User: What surface does this minibinder cover on its target, a DUF4304 domain-containing protein from Bacteroidales?

Target: MKPRDIFIKACNEIAIPFIAMGFKPSKNGQCLKKISKDKNLTFEIWFRSSVYNSSCSVAIYPLITITCKNLKKWVQEENLNVNDDGLVYHNHIGYLSPINQYQSWDLAGLSYAPSVKTIIDLLEKYACPIFDLFENRQMAIDFIMQHGCCFNQYTKDSLLALPYMLRYGEKEQAENYFNHYIHSSKCRNRFVKAYSQLEKNEVIDCGLDNRFVILAYSQKLKIK

Starting binder: MSKEELKDKLEDKLEELYDEYQEAKKKGDKKLQVKILKEAEDIQNKIMDLIMPEAFAGKFKKWQEAQDEIWDAIEDEDFLNQ

Modelled complex:
């Protein structure tokens, strides 16, 4: 069996419990998508492969993504400088779990069955609760306002959800999220410098993700 | 160099590689396409090790499509070793 056949077989085996949850496979099982109950969000599970695969080593990298078509439209209508195709959140399963690192699992030989089982277990335990949180918009907004994207004790914060919080939350809730990130990342001075540069129409050079700094500034979020 | 500065340099290189991949595809140079896919994977893994996944959210899908386009060449050791 060629490495690609092994990889696709694993994708379709991993998919089985998620199909039962309402996910629909595409791209030969490399992508699983589920539309949220209110139809506003798409929950996605992706499996990357490796161009280095051989008969002795077949890599699979499980990733999750949450997207929102209405968010994409809103970003365009408001002329916001965020070009992310309606992205709400994205991560690798290892960063969402006690593993706390980016890695692949091996599908070659005797590793196949344990890897498939481990990936299913990790996705059910650490990814599905995130999808479940976002099924309730008000709960998701309240959570992110208080804890950022730290969806469990292993997950580091990020500003990926800032467009979502601005669109669906109140300004104060988005501002609390923004400041949660600033304090947890210990980068307040960099954000203050970036805001000063934006006020002067200067180029931002503070070692920050410019798209979220510009978004926060344009929406008049205060640095506390 | 900060993590964000290194991420930006790696992302710029990844965009250059994507343009080179598209050019190799136009020429039908599948050996070069596979070489570029390997370089891109190495950079993607470095980005993921340094900075969480926001660098990837829209980028990994096009590289996945590129891999799907030439799986037969990727797995053809005789062809690649000519």
């Amino acid at each position: 069996m060629k490495p690609r056949d092994i990889f696709i077989k694993a994708c379709n085996e991993i998919a089985i419990p998620f199909i039962a949850m309402g996910f629909k496979p595409s791209k030969n099982g490399q992508c699983l998508k589920k539309i949220s109950k209110d139809k506003n969000l798409t929950f996605e599970i992706w499996f990357r492969s490796s161009v280095y695969n051989s008969s002795c080593s077949v890599a699979i990298y499980p990733l999750i993504t949450i997207t929102c078509k209405n968010l994409k439209k809103w970003v365009q209508e408001e002329n916001l400088n965020v070009n992310d195709d309606g992205l709400v959140y994205h991560n690798h399963i290892g960063y969402l779990s006690p593993i706390n690192q980016y890695q692949s699992w091996d599908l070659a030989g005797l590793s196949y069955a344990p890897s498939v089982k481990t990936i299913i277990d990790l996705l059910e335990k650490y990814a599905c609760p995130i999808f479940d949180l976002f099924e309730n918009r008000q709960m998701a907004i309240d959570f992110i306002m208080q804890h950022g994207c730290c969806f469990n004790q292993y997950t580091k914060d990020s500003l990926l959800a800032l467009p979502y919080m601005l669109r669906y939350g109140e300004k104060e809730q988005a501002e609390n999220y923004f400041n949660h990130y600033i304090h947890s990342s210990k980068c307040r001075n960099r954000f203050v410098k970036a805001y000063s540069q934006l006020e002067k129409n200067e180029v931002i050079d503070c070692g920050l993700d410019n798209r979220f700094v510009i978004l926060a500034y344009s929406q008049k979020l205060k640095i506390k | 160099m900060s993590k964000e500065e290194l991420k930006d340099k790696l992302e710029d290189k990844l965009e250059e590689l994507y343009d080179e991949y598209q050019e190799a595809k136009k020429k039908g140079d599948k050996k070069l396409q596979v070489k570029i896919l390997k370089e891109a994977e190495d950079i993607q893994n470095k980005i993921m090790d340094l900075i969480m996944p926001e660098a990837f959210a829209g980028k990994f899908k096009k590289w996945q499509e590129a891999q799907d386009e030439i799986w037969d060449a990727i797995e053809d050791e005789d062809f690649l070793n000519q």

Expert: It covers a sheet bearing the target's Trp46, Arg48 and His90, the adjoining Ser49 to Tyr52 loop, and flanking patches around Arg4, Tyr102 and Arg190. Binder helices 2 and 3 and their connecting loop supply most contacts. All structures are computed, and each effect comes from comparing predicted interfaces, with nothing measured.

User: Taking that binder as the baseline, what do E41A and D68Q do?

Expert: In helix 2, Glu41 hydrogen-bonds to the target's Ser50 and Val51 backbone; in helix 3, Asp68 bonds to target Gln30. The variant scores below the baseline. Gln68 keeps its bond, but Ala41 merely rests against target Val51, so losing the glutamate's hold on the loop is the likelier cause.

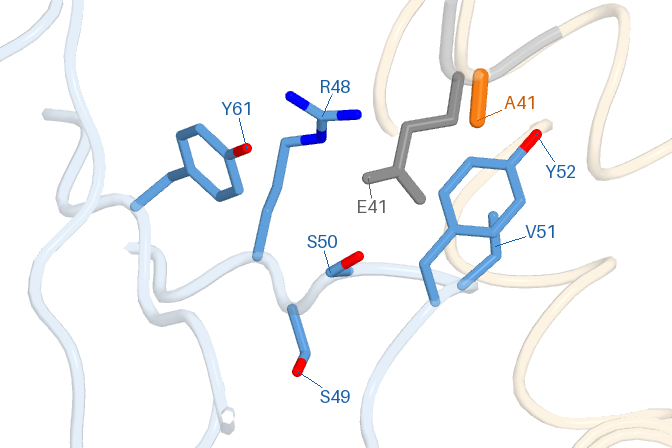
E41A beside target Ser50, Val51 and Tyr52, with the old side chain gray, the new one orange and target residues blue. Here and below, any dashes link polar atoms that lie close in one sampled model; a bond that most other predictions lack is treated as absent in the text.

User: What about K61H with E75K?

Expert: Both lie in helix 3. Lys61 pairs with target Glu44 and lies against Trp46, while Glu75 contacts target Pro3 and bonds to the Arg4 backbone. Predicted affinity is lower. His61 loses the salt bridge, and Lys75 trades the backbone bond for a position near the target's like-charged Lys2. Either could hurt.

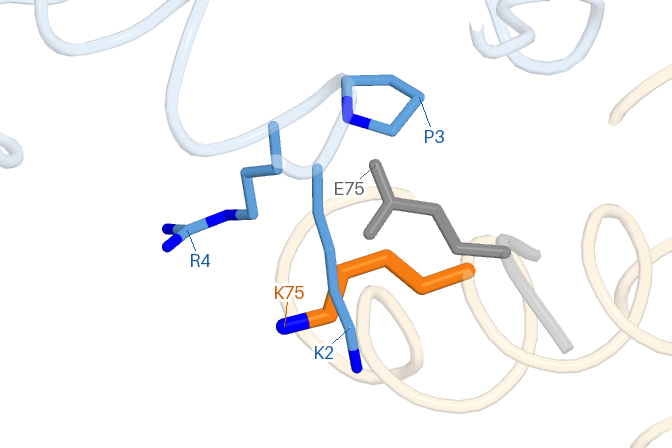
E75K with target Lys2, Pro3 and Arg4.

User: And K38E with K61R?

Expert: Lys38, in helix 2, leans on target Val51 and Tyr52, and Lys61 has its bridge to target Glu44. The modelled interface deteriorates. Yet Glu38 keeps the packing and Arg61 keeps the bridge, so the contacts leave this unexplained.

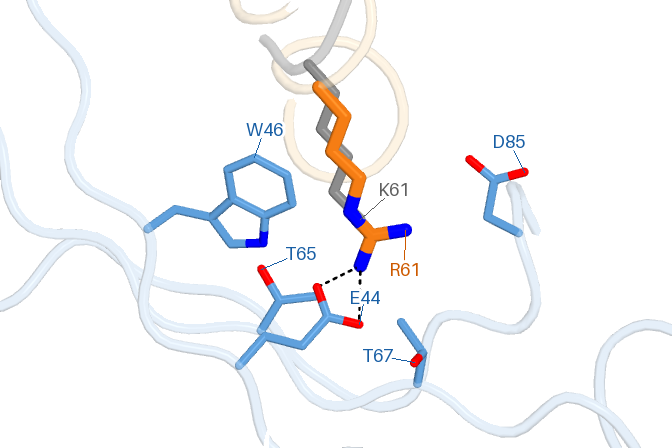
K61R near target Glu44 and Trp46.

User: How do Q64Y and Q67S fare?

Expert: Along helix 3, Gln64 hydrogen-bonds to target Gln30 and the Phe47 backbone, and Gln67 touches target Val51. The pair is predicted to weaken binding. Tyr64 lies against target Arg48 without those bonds, and Ser67 hardly reaches Val51. An amide can both donate and accept hydrogen bonds, which may suit position 64 better than a bulky ring.

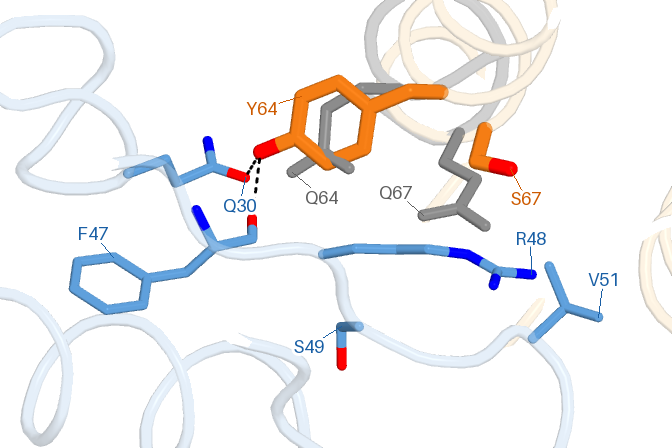
Q64Y and Q67S with target Gln30, Phe47, Arg48 and Val51.

User: What happens with K38S and Q44M?

Expert: Lys38 rests on target Val51 and Tyr52, and Gln44, also in helix 2, bonds to target Arg48. The score is essentially unchanged, and the baseline stays. Ser38 still contacts Tyr52, adding a bond through its own backbone, while Met44 only grazes Arg48. Neither original side chain seems essential.

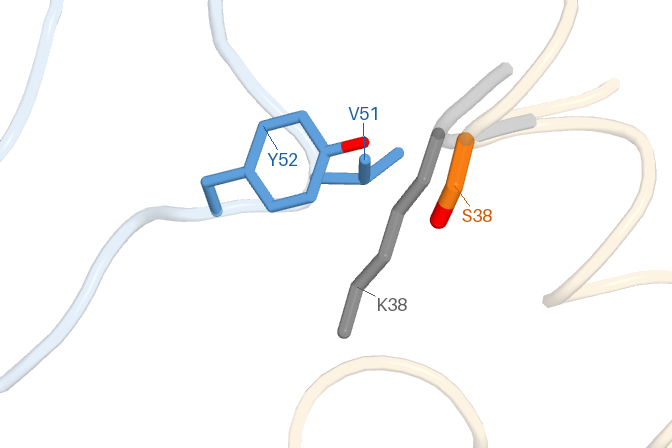
K38S beside target Val51 and Tyr52.

User: What about D42N and Q64R?

Expert: Asp42 in helix 2 bonds to target Tyr52, and Gln64 links target Gln30 and Phe47. This variant is inferior by the score. Asn42 preserves its contacts, whereas Arg64 gives up its bonds and settles against target Trp46. Binder Asp68 also loses target Gln30. As with tyrosine, disrupting this polar network probably matters.

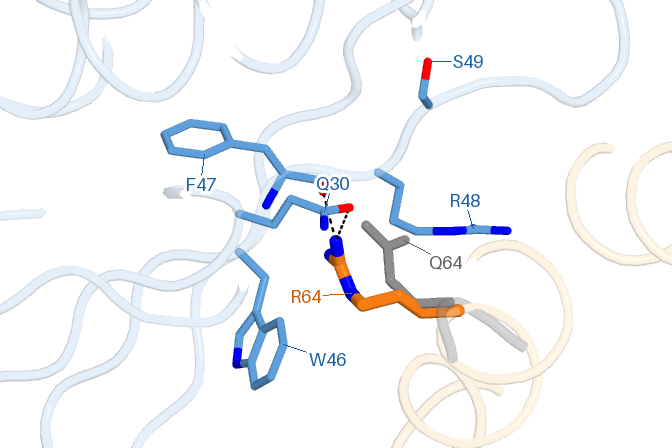
Q64R among target Gln30, Trp46 and Phe47.

User: And M52E with K59Y?

Expert: Met52, in the connecting loop, lies against target Tyr95; Lys59, in helix 3, has no lasting target contact. The modelled interface improves, and both mutations enter the baseline. Neither new side chain holds a steady contact, though binder Asn45 replaces Gln44 in bonding to target Arg48. The contacts offer no clear explanation.

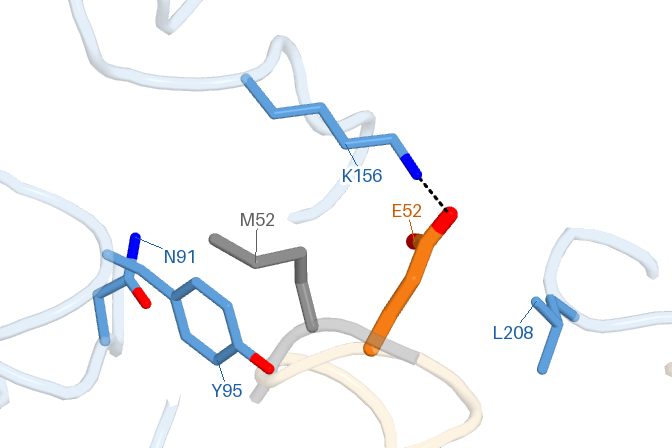
M52E near target Asn91, Tyr95 and Lys156.

User: On that baseline, what do D8K and F60L do?

Expert: Asp8 in helix 1 makes no consistent contact, while Phe60 in helix 3 nestles against target Trp46, Leu63 and His90. Predicted affinity stays about level, so neither is kept. Lys8 gains a salt bridge to target Asp205. The smaller Leu60 touches target Trp46 and Arg48 but loses Leu63 and His90. A gain may offset a loss, or both may matter little.

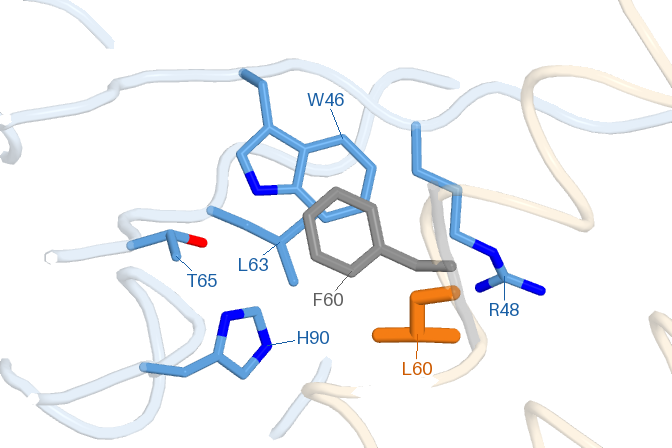
F60L with target Trp46, Arg48, Leu63 and His90.

User: How about K38F and E75M?

Expert: Lys38 contacts target Val51 and Tyr52, and Glu75 bonds to the backbone of target Arg4. The variant scores below the baseline. Phe38 keeps the same partners, but Met75 retains only target Pro3. Methionine is a poor hydrogen-bond acceptor, which plausibly costs it here.

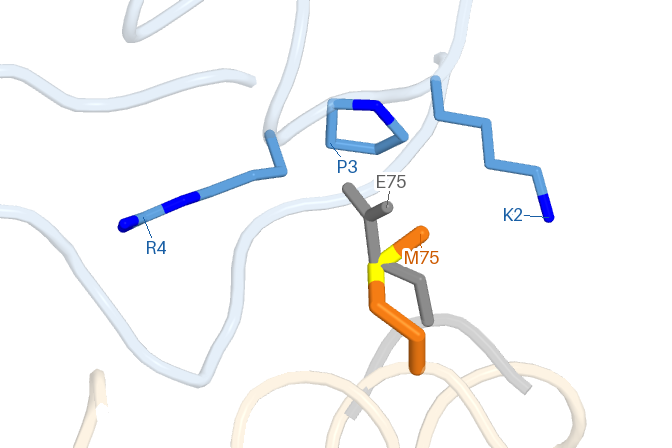
E75M beside target Lys2, Pro3 and Arg4.

User: What comes of Q44F with W63R?

Expert: Gln44 now just brushes target Arg48, and Trp63 in helix 3 has no steady target partner. Predicted affinity is much lower. The binder shifts, Phe44 meets target Tyr102, and binder Asn45 loses its bonds to target Arg48 and Tyr102. Arg63 makes only glancing contacts. Tryptophan may have supported the binder's shape, or phenylalanine may crowd Asn45.

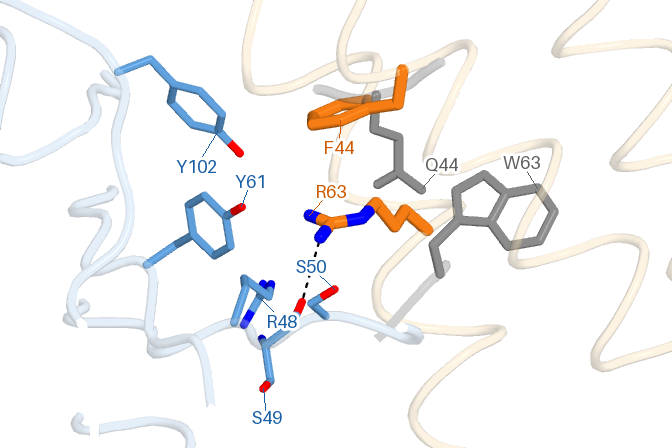
W63R and Q44F near target Arg48, Tyr61 and Tyr102.

User: And D49P with P53G?

Expert: Asp49, late in helix 2, skims target Tyr95 and Tyr102; Pro53, in the loop, sits against target Asn91 and Tyr95. The pair is predicted to strengthen binding and joins the baseline. Pro49 packs against Tyr102, while Gly53 makes only light contacts. Binder Glu52 reaches target Tyr95, Phe56 reaches target Asp84, and Glu54 no longer sits near the target's like-charged Asp209. Moving the rigid proline and adding flexible glycine may let the loop settle better, though neither can be credited alone.

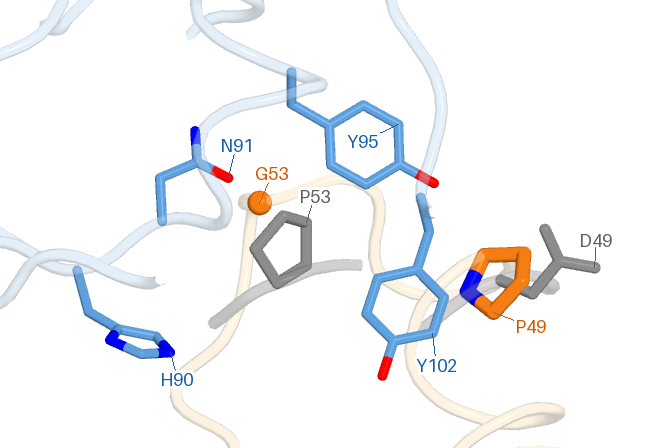
P53G and D49P with target His90, Asn91, Tyr95 and Tyr102.

User: From there, what do N45R and I51L do?

Expert: Asn45, in helix 2, hydrogen-bonds to target Arg48, Tyr61 and Tyr102, while Ile51 grazes target Leu208. The modelled interface deteriorates. The binder repositions, Arg45 bonds to target Ser50 instead, and Leu51 has no steady contact. A long cation probably fits poorly where a compact amide sat beside the target's own arginine.

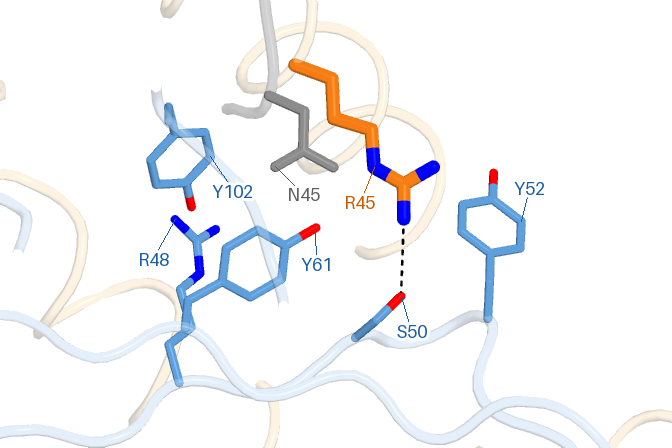
N45R among target Arg48, Ser50, Tyr61 and Tyr102.

User: What about A57E and E75L?

Expert: Ala57, in the loop, lightly touches target His90; Glu75 contacts target Lys2 and bonds to the Arg4 backbone. This variant scores far below the baseline. Glu57 finds no firm partner, and Leu75 loses the bond, as lysine and methionine did. That suggests a preference for glutamate at this positive patch, although Glu57 may share the blame.

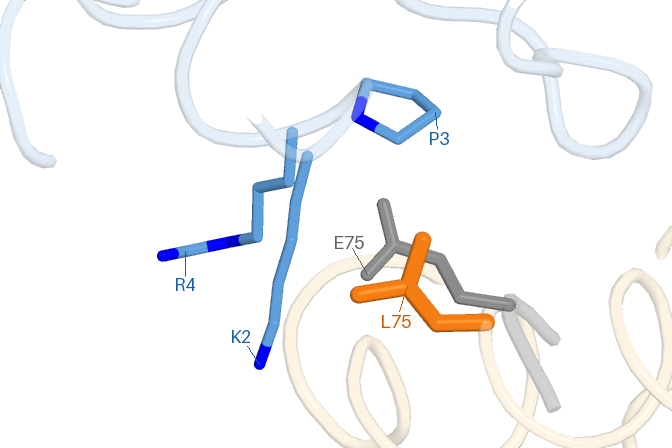
E75L with target Lys2, Pro3 and Arg4.

User: How do K61Y and Q67G fare?

Expert: Lys61 engages target Glu44 and Trp46, and Gln67 lies against target Ser49 and Val51. They are predicted to weaken binding. In a shifted pose, Tyr61 of the binder meets target Thr65, and Gly67 loses contact. The missing salt bridge may contribute, though arginine's variant kept it and still declined. Glycine could also loosen helix 3.

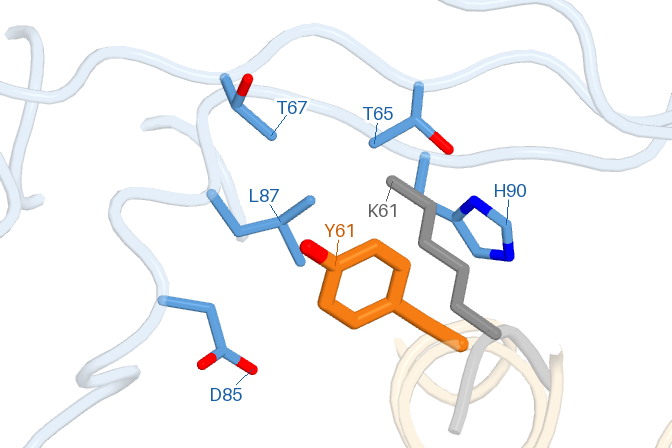
K61Y near target Thr65, Asp85 and His90, with the old binder overlaid on the new pose.

User: And Q44E with G53A?

Expert: Gln44 brushes target Arg48, and Gly53 lies lightly along target His90, Asn91 and Tyr95. The variant is markedly inferior by the score. Glu44 forms a salt bridge with Arg48, but the binder shifts and its Asn45 loses bonds to target Arg48 and Tyr102. Ala53 only skims His90. Glutamate may compete with Asn45, or alanine may restrict the remodelled loop.

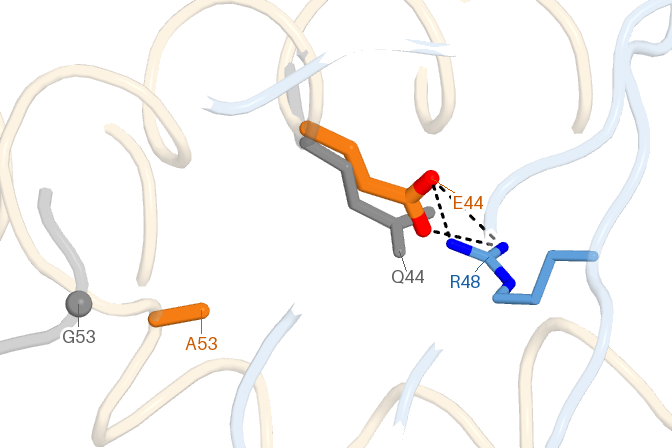
G53A and Q44E with target Arg48, the old binder overlaid on the new pose.

User: Which design comes out best overall?

Expert: The one carrying D49P, M52E, P53G and K59Y, which scores far above the start with a confidently predicted interface. Its Glu52 and Glu54 both form salt bridges with target Lys156.

Final binder: MSKEELKDKLEDKLEELYDEYQEAKKKGDKKLQVKILKEAEDIQNKIMPLIEGEAFAGYFKKWQEAQDEIWDAIEDEDFLNQ

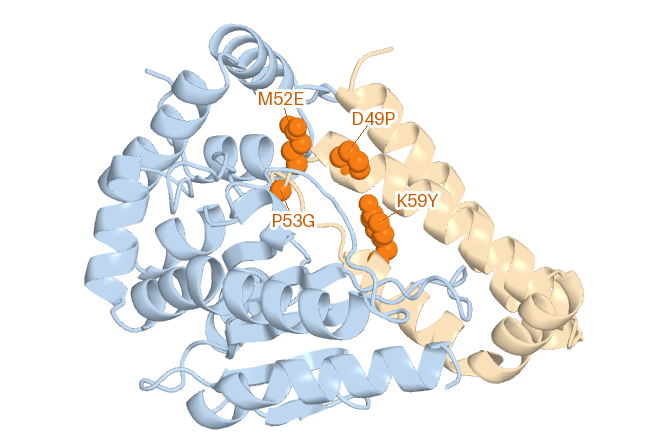
The final complex, with the target pale blue, the binder pale orange and side chains that differ from the start as orange spheres.

User: So what does this target want from a binder?

Expert: Mutations came in pairs, so individual preferences are inferences. The predictions favor well-placed polar side chains: binder Glu41 at the target's Ser50 loop, Asn45 among target Arg48, Tyr61 and Tyr102, Gln64 at target Gln30 and Phe47, and Glu75 at target Arg4. Binder Lys61 suits target Glu44, and hydrophobic Phe60 covers target Trp46, though leucine may serve. They also favor binder Pro49 against target Tyr102, followed by an acidic loop containing Gly53.

They disfavor bulky replacements at binder positions 45 and 64, positive or hydrophobic residues at 75, and the variants that remove Trp63 or put glutamate at 44 or 57. A new salt bridge does not guarantee higher predicted affinity, especially when existing hydrogen bonds are lost.